# Substitutions in an antibody Fv against the FAD-binding protein C1783.01

The starting design is an antibody Fv modelled against the uncharacterized FAD-binding protein C1783.01 of Schizosaccharomyces pombe, possibly a single domain of it. Every structure and outcome here comes from computation rather than laboratory measurement.

Target sequence: YGIFAAPILDVRVLTNPGAVKRTYNLCLDISKYPLLEGKDWKIGGSFGIMPPNSDAEVLHLAHLLKIPQHELYVTKVLRTNGGRWPTIWGEDKPRCLYTSLYHIFKWCSDFISKPPTKSLIRLLAEHTLNPVEKSVLLALSDFRQDESYCRICTQSCVTLPDILEAFPSCHPPVDHLISALPQLMPRWYSISNDPSLANKRLEMAFTVQEYHSPNGQSRTGICTGFLEDLALAFLKARHDGSLANKKFTVPMFRGVQQNPFAK

Starting Fv: VH: EVQLVQSGAEVKKPGESLRISCKGSGYTFTEYYMHWVRQAPGQGLEWMGGISPNSGGTGYNQKFKGRVTISADKSISTAYLQWSSLKASDTAMYYCARSYDLGYEQNWFDPWGQGTLVTVSS VL: AIQLTQSPSSLSASVGDRVTITCSATQSLSYMHWYLQKPGQSPQLLIYLGSDRASGVPDRFSGSGSGTDFTLKISRVEAEDVGVYYCMQSLRYPWTFGQGTKVEIK

This is the structural model for those sequences.
């Protein structure tokens, strides 16, 4: 399935004054979405968004991994052995990929939304020079007990960049790291209108998911943070009168819809 | 010519009720948020709360929650600030102010009303 | 709530002086908004979104800063610039203002 770059037609702020959470409505142009076998969009159906990591997060990770900025954008050839890396889910054929580390970290690797696995932490421990740092990472990756892992990694919302900052002697090989990172997965949203009645316009609402890092810094979920950044830029451009000079798109695809009356 | 015109000054006694108004003109009232800002004599500015005139949704600074009610009548493009029981400490200048709600952190007040002086004394 | 602290609390300037007002926040912000309240008047917008001037505001006013430290500058003060200057944040409710900086013109 291809990813469609849906233009944003309109943004509405749904957040009331004094609200703790932020909510927006997006109106997307799906008039050019490739239709398969005459299937139409349905109200209450779902669609997927493929959120990228922010450039700031990608550049920060590259800095922590000691990747020179010019090497980040160099095209490389990656061979897969029928695995999914770097892939959109569902691909199982061996192939050569022509891509960059930037593209992999931007679109393919989930290094923010989930804590590192014990397997990934073990890889980090194996490439950590300071013995004290190494012993801590080995303890976190110990499969015989979960208490330290759950307390530190899962409950505190620790990410790979957080670990790399806390363990400066950790220098994993990048290709091993890419193989160990989970893939970015789509986030699913409900269609709030009937696009067949609205000239192929899709409306959706989202609430920004906020978290706090172990040092108290505010963080957003990858997809809702990405959508908010687009929404804010769109609203500012409309206010400034510069909207016609800019393009705002959401990478999306049509989901499988359940119709209980069709059965 | 966006304008916010507030009701006139009020002199009240403690325990009395009061509703002051702010009428917007020169713009589509339901497309913007309306806020109330308090300035006690010789003091700075303090956000009290606001309303979405389109939805009727309100929010309050916790300092004023339960002390005031914010409402709007979109048919006459007017927002209201109301007390059920005034205190001497409510003596202040009250401004309405419109905000552009352009999302997170992209909000400011423009324009402001001329202010309504409320004096509460025995 | 996010507290904003302005410095100085007051100042006296001669026409033509350069004036600098700072605003420090207890949390990191992307944008600061600035208002002027002239004597006997309601506040009026000077600077929004950190550095954008409101309509009709002369170019001698400029805003800058990021993170926790923000600055309003008047390159050449004029007699009409007298009043109290306030910074404001709209990152988190309740929205808050600085305590004000009173500017007097000799």
């Amino acid at each position: 399935y291809g990813i469609f770059a849906a233009p944003i037609l309109d943004v509405r702020v749904l957040t009331n004054p004094g609200a703790v959470k932020r909510t927006y409505n997006l109106c997307l142009d799906i008039s050019k979405y490739p239709l398969l076998e005459g299937k139409d969009w349905k109200i209450g159906g779902s669609f997927g968004i493929m959120p990228p990591n922010s450039d700031a997060e990608v550049l920060h990770l590259a800095h922590l991994l000691k990747i020179p900025q010019h090497e980040l954008y160099v095209t490389k050839v990656l061979r897969t052995n029928g695995g999914r890396w770097p892939t959109i889910w569902g691909e199982d054929k061996p192939r050569c990929l022509y891509t960059s580390l930037y593209h992999i970290f931007k679109w393919c690797s989930d290094f923010i939304s989930k804590p590192p696995t014990k397997s990934l932490i073990r890889l980090l421990a194996e490439h950590t020079l300071n013995p004290v740092e190494k012993s801590v990472l080995l303890a976190l990756s110990d499969f015989r007990q979960d208490e330290s892992y759950c307390r530190i990694c899962t409950q505190s919302c620790v990410t790979l960049p957080d670990i790399l900052e806390a363990f400066p002697s950790c220098h994993p090989p990048v290709d091993h790291l890419i193989s160990a990172l989970p893939q970015l997965m789509p986030r699913w949203y409900s269609i709030s209108n009937d696009p067949s009645l609205a000239n192929k316009r899709l409306e959706m609402a989202f609430t920004v998911q906020e978290y706090h890092s172990p040092n108290g810094q505010s963080r957003t979920g990858i997809c809702t943070g990405f959508l908010e950044d687009l929404a804010l830029a769109f609203l500012k451009a409309r206010h400034d009168g510069s909207l016609a000079n800019k393009k705002f798109t959401v990478p999306m695809f049509r989901g499988v819809q359940q119709n209980p009356f069709a059965k | 010519e966006v304008q916010l015109v507030q009701s006139g000054a009020e002199v009240k006694k403690p325990g009395e009720s009061l509703r002051i108004s702010c009428k917007g003109s020169g713009y589509t009232f339901t497309e913007y948020y309306m806020h109330w800002v308090r300035q006690a004599p010789g003091q700075g500015l303090e956000w009290m709360g606001g309303i979405s005139p389109n939805s009727g949704g309100t929010g309050y600074n916790q300092k004023f929650k339960g002390r005031v009610t914010i409402s709007a009548d979109k048919s006459i493009s007017t927002a209201y600030l109301q007390w059920s029981s005034l205190k001497a400490s409510d003596t202040a200048m009250y401004y309405c102010a419109r905000s552009y709600d352009l999302g997170y952190e992209q909000n400011w007040f423009d324009p402001w009303g001329q202010g309504t002086l409320v004096t509460v004394s025995s | 709530a996010i507290q904003l602290t302005q410095s100085p609390s007051s100042l006296s300037a001669s026409v033509g002086d350069r004036v600098t007002i700072t605003c420090s926040a207890t949390q990191s912000l992307s944008y600061m908004h600035w208002y002027l309240q002239k004597p006997g008047q309601s506040p009026q917008l000077l600077i929004y979104l950190g550095s954008d001037r409101a309509s009709g505001v002369p170019d001698r006013f400029s805003g800058s800063g990021s993170g926790t430290d923000f600055t309003l500058k008047i390159s050449r003060v004029e007699a009409e610039d007298v009043g109290v200057y306030y910074c404001m944040q709209s990152l988190r409710y309740p929205w808050t203002f600085g305590q004000g900086t009173k500017v007097e013109i000799k």

Binder residues carry H: or L: for the heavy or light chain, and target residues have no prefix. Numbering runs sequentially along each chain.

The CDR-H3 loop lies against a helical patch. H:Leu102 touches Leu235 and His239, H:Tyr100 and H:Trp108 also meet His239, and H:Gln106 hydrogen-bonds to the Leu232 backbone. H:Tyr104 sits among Arg22, Glu228 and Leu232, while L:Leu49 rests against Lys236.

A target loop provides another foothold. H:Tyr33 and L:Tyr93 lie against Pro17, while H:Tyr33 and H:Gly59 hydrogen-bond to the backbones of Thr15 and Pro17, respectively.

## Round 1: H:L102W and H:Y104D

Together, H:L102W and H:Y104D bring a large predicted loss. The leucine originally contacts Leu235 and His239, and the tyrosine covers Arg22, Glu228 and Leu232, but the variant cannot be placed reliably. Tryptophan may be too bulky, and aspartate trades a broad ring for negative charge near Glu228. Either could be responsible.

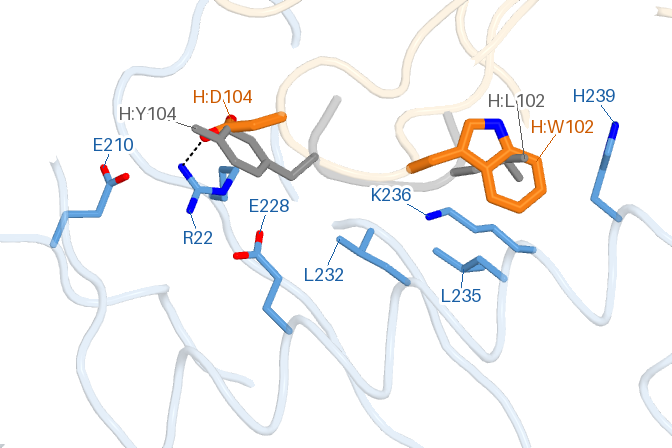
H:L102W and H:Y104D, with old side chains in gray, new ones in orange, and target residues Arg22, Glu210, Glu228, Leu232, Leu235, Lys236 and His239 in blue. Dashes in these pictures mark polar contacts in a single prediction; the text counts only contacts that most of the models share.

## Round 2: H:Q106L

H:Q106L alone comes out far behind the starting design in the prediction. Glutamine both rests against Leu232 and hydrogen-bonds to its backbone, whereas with leucine no dependable binding arrangement emerges. Leucine is similar in size but lacks the amide, which suggests that the polar contact helps position CDR-H3.

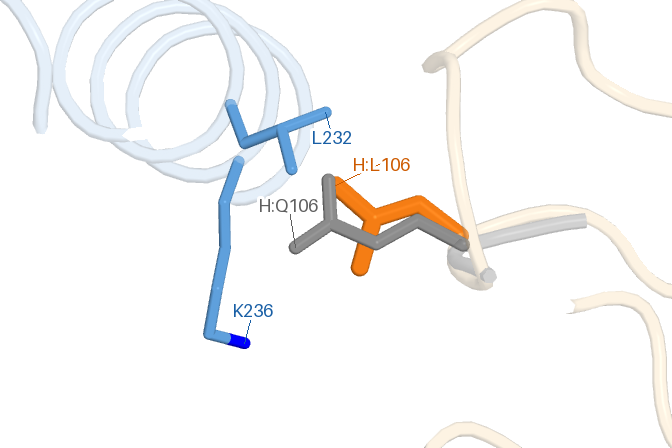
H:Q106L beside target Leu232 and Lys236.

## Round 3: H:Y100H and L:L91Y

The pair H:Y100H and L:L91Y is favored by the calculation and becomes the current lead. Histidine keeps tyrosine's contact with His239 using a smaller ring. Neither leucine nor tyrosine at L:91 consistently reaches the target, so the contacts leave the gain unexplained.

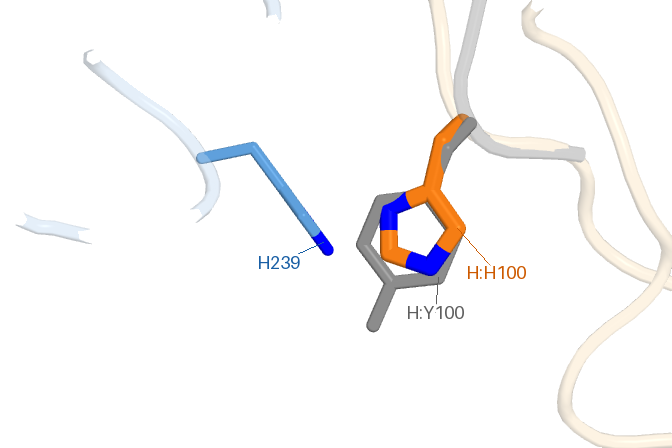
H:Y100H beside target His239.

## Round 4: H:M34I, H:N107S and L:D52N

Adding H:M34I, H:N107S and L:D52N is strongly disfavored by the calculation. In the current lead, H:Met34 and H:Asn107 have no lasting target contact and L:Asp52 only grazes Lys236, yet the variant's placement is uncertain. These residues may support the shape of the binding loops.

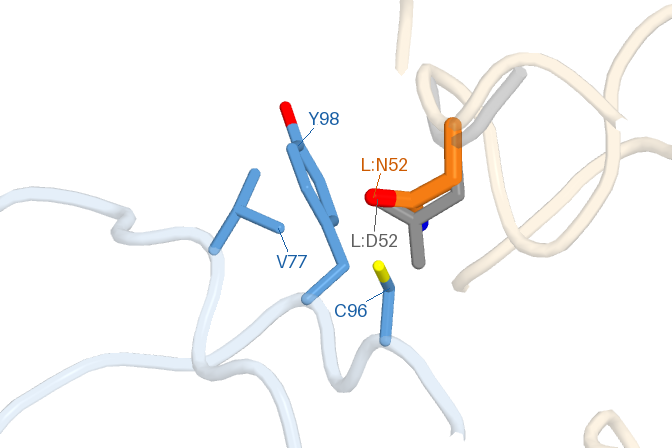
L:D52N, with the old binder overlaid on the new pose, near target Val77, Cys96 and Tyr98.

## Round 5: H:Y104R, L:S90H and L:R92Q

A large predicted loss follows H:Y104R, L:S90H and L:R92Q. Beforehand, H:Tyr104 lies against Arg22, Glu228 and Leu232, L:Arg92 forms a salt bridge with Glu210, and L:Ser90 has no regular target partner. Afterward, the complex is too uncertain to read contacts from, and the loss cannot be assigned to any one substitution.

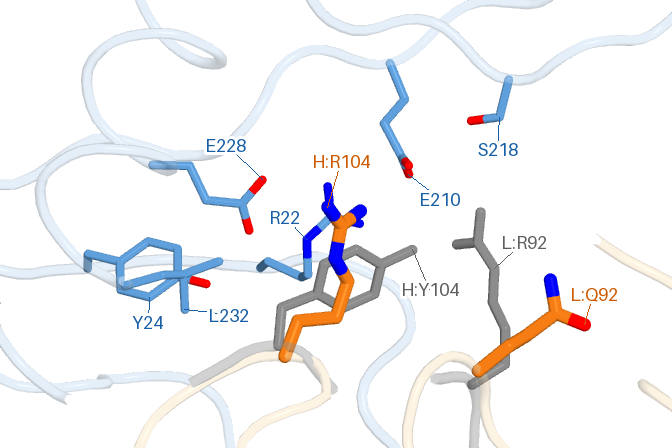
H:Y104R and L:R92Q with target Arg22, Tyr24, Glu210, Ser218, Glu228 and Leu232.

## Round 6: H:L102M

On its own, H:L102M falls behind in the prediction. Methionine keeps the contacts with Leu235 and His239 and also reaches Lys236, but H:His100 loses its contact with His239. Compact, branched leucine may fit this helix better than a longer, flexible chain. An added contact need not mean a better interface.

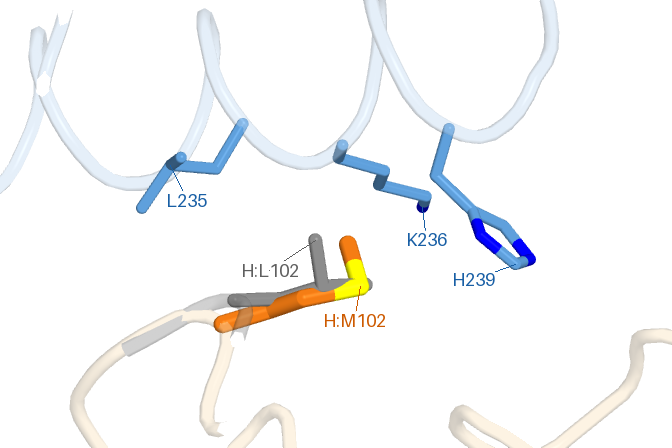
H:L102M with target Leu235, Lys236 and His239.

## Round 7: H:Y104R, L:Q27R and L:R92Y

Combining H:Y104R, L:Q27R and L:R92Y yields a predicted gain, and all three enter the current lead. H:Arg104 preserves tyrosine's packing and backbone hydrogen bond to Tyr24, and adds a salt bridge with Glu228, although it sits near the positive Arg22.

At L:92, tyrosine replaces the Glu210 salt bridge with a hydrogen bond and packing, removing a positive charge near Arg22. L:Arg27 just brushes Ser218. Better charge placement plausibly helps, though no substitution is isolated. Since H:Y104R also appears in round 5, that loss seems to depend on its companions.

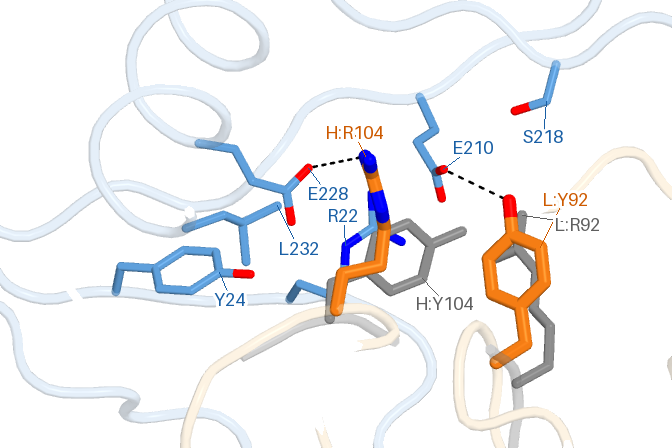
H:Y104R and L:R92Y with target Arg22, Tyr24, Glu210, Ser218, Glu228 and Leu232.

## Round 8: H:H100Y and L:Y92Q

With H:H100Y and L:Y92Q, the prediction is about level, and the current lead stays. Either ring at H:100 meets His239. Glutamine at L:92 gives up tyrosine's hold on Glu210, suggesting that this contact is dispensable, unless the two substitutions offset each other.

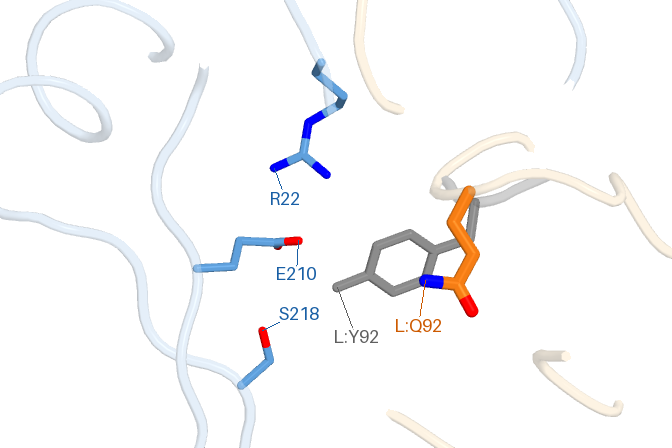
L:Y92Q with target Arg22, Glu210 and Ser218.

## Round 9: H:I51D, H:H100S, H:R104H and L:L49W

The set H:I51D, H:H100S, H:R104H and L:L49W comes out far behind in the prediction. H:Ser100 no longer reaches His239, and H:His104 keeps Arg22, Tyr24 and Leu232 but loses Glu228. H:Asp51 skims Pro17 as isoleucine does, but may put charge in a normally buried position.

L:Trp49 adds His239 to the existing Lys236 contact, and CDR-H2 gains contacts with Val13, Asn16 and Pro17. These additions apparently cannot compensate.

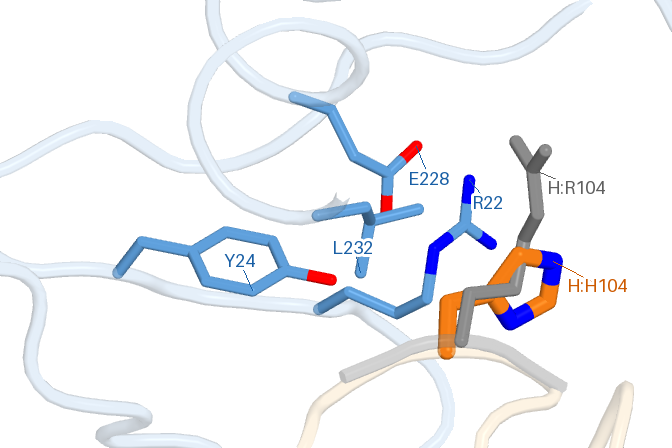
H:R104H with target Arg22, Tyr24, Glu228 and Leu232.

## Round 10: H:E31K, L:R27Q and L:Y92Q

H:E31K, L:R27Q and L:Y92Q are probably disfavored by the calculation and are not kept. The charge reversal at H:31 involves no stable target contact, either residue at L:27 grazes Ser218, and L:92 lets go of Glu210. The Fv also shifts on the target, with no clear single cause.

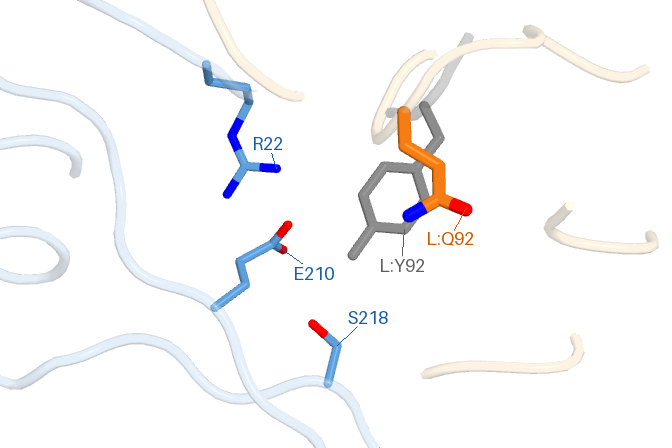
L:Y92Q near target Arg22, Glu210 and Ser218.

## Round 11: L:S28Y and L:Y92Q

Pairing L:S28Y with L:Y92Q leaves the prediction essentially unchanged, so the current lead stands. Neither residue at L:28 engages the target consistently. As L:92 loses Glu210, neighboring L:Tyr91 gains a hydrogen bond to it, perhaps standing in for the missing tyrosine.

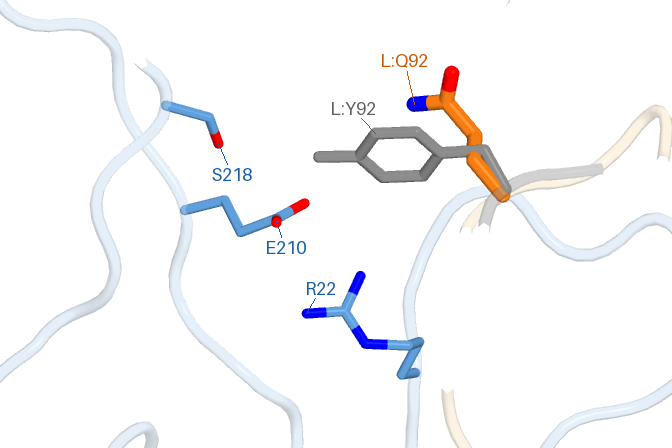
L:Y92Q alongside target Arg22, Glu210 and Ser218.

## Round 12: H:Q62Y, H:D101N, L:S30K and L:Y92Q

H:Q62Y, H:D101N, L:S30K and L:Y92Q give a slight predicted gain, and all join the current lead. H:Asn101 touches Val13 as aspartate does, and a neutral amide may suit that hydrophobic neighbor better. Framework position H:62 and loop position L:30 lack persistent target contacts before and after, while L:92 again releases Glu210. The gain belongs to the group.

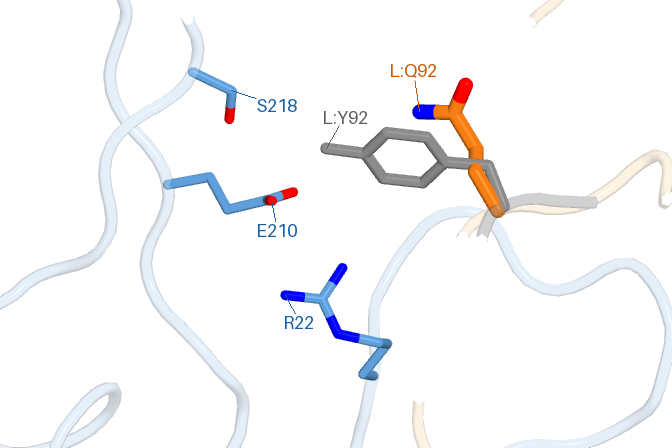
L:Y92Q with target residues Arg22, Glu210 and Ser218.

## Round 13: H:S52Q and L:Y91S

The calculation is indifferent to H:S52Q with L:Y91S, and neither is kept. Glutamine extends serine's faint contact with Asn16 and Pro17 back to Val13, while L:Ser91 still skims Arg22 but no longer Glu210. H:Arg104 switches its salt bridge from Glu228 to Glu210, and L:Arg27 gains a hydrogen bond to His212. These exchanges may roughly cancel.

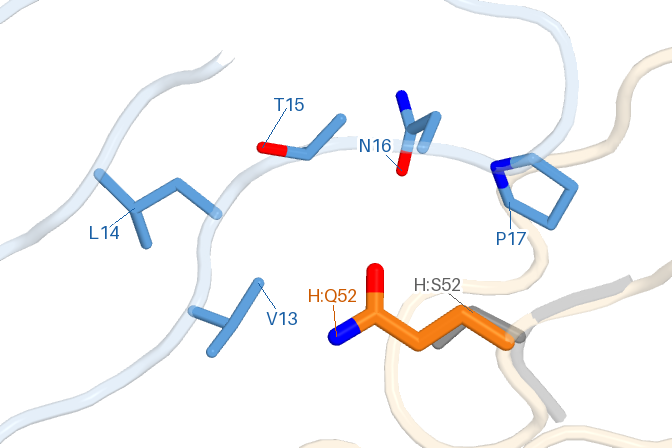
H:S52Q with target Val13, Leu14, Thr15, Asn16 and Pro17.

## Round 14: L:K30S and L:S90T

L:K30S and L:S90T come out about even in the prediction, leaving the current lead in place. Neither position holds a target contact before or after, though L:Tyr91 gains a hydrogen bond to Glu210. The lysine seems unnecessary, and a small threonine appears tolerated at L:90.

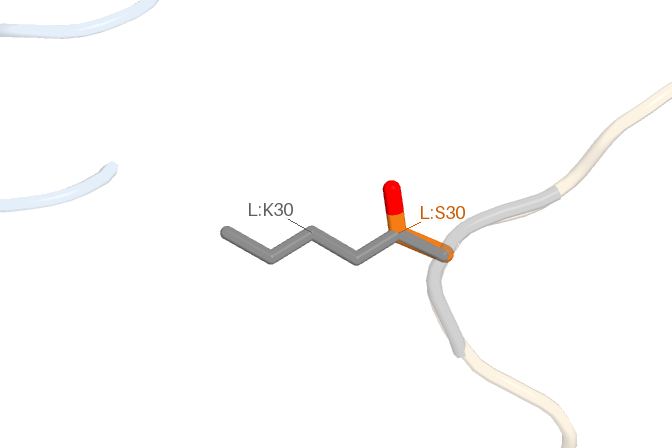
L:K30S, with no target residue near enough to draw.

## The final design

The round 12 design is the overall best, far ahead of the start in the prediction and with a confidently modelled interface. It carries H:Q62Y, H:Y100H, H:D101N, H:Y104R, L:Q27R, L:S30K, L:L91Y and L:R92Q.

Final Fv: VH: EVQLVQSGAEVKKPGESLRISCKGSGYTFTEYYMHWVRQAPGQGLEWMGGISPNSGGTGYNYKFKGRVTISADKSISTAYLQWSSLKASDTAMYYCARSHNLGREQNWFDPWGQGTLVTVSS VL: AIQLTQSPSSLSASVGDRVTITCSATRSLKYMHWYLQKPGQSPQLLIYLGSDRASGVPDRFSGSGSGTDFTLKISRVEAEDVGVYYCMQSYQYPWTFGQGTKVEIK

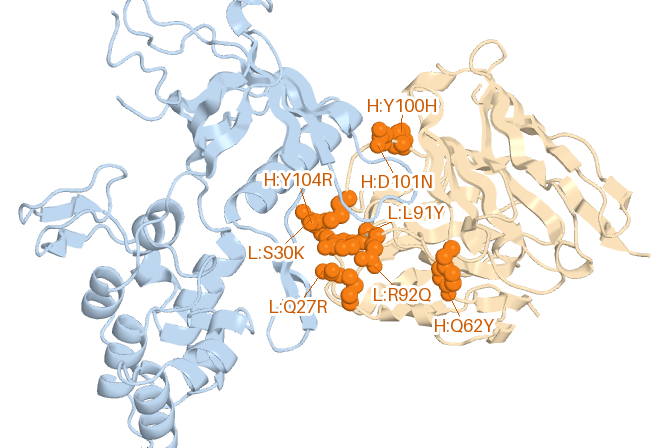
The final complex, with the target in pale blue, the binder in pale orange, and side chains that differ from the start as orange spheres.

## What this target wants from a binder

Along the helical patch, the predictions favor branched leucine at H:102 against Leu235 and His239, and hydrogen-bonding glutamine at H:106 against Leu232. Single substitutions support both preferences. Evidence from combinations favors a long, positive arginine at H:104 near Glu228 and, more weakly, neutral asparagine at H:101 beside Val13. Either histidine or tyrosine appears acceptable at H:100, and L:92 need not contact Glu210.

H:Tyr33, H:Gly59 and L:Tyr93 hold the Pro17 loop through aromatic packing and backbone hydrogen bonds, and H:Trp108 meets His239, though none is tested by substitution. L:Leu49 retains its nonpolar contact with Lys236.

The predictions disfavor methionine at H:102 and especially leucine at H:106. Tryptophan at H:102, aspartate or histidine at H:104, serine at H:100, aspartate at H:51 and histidine at L:90 are suspect, but appear only in combinations. Positions with little target contact also deserve care, since changing several together can unsettle the whole modelled complex.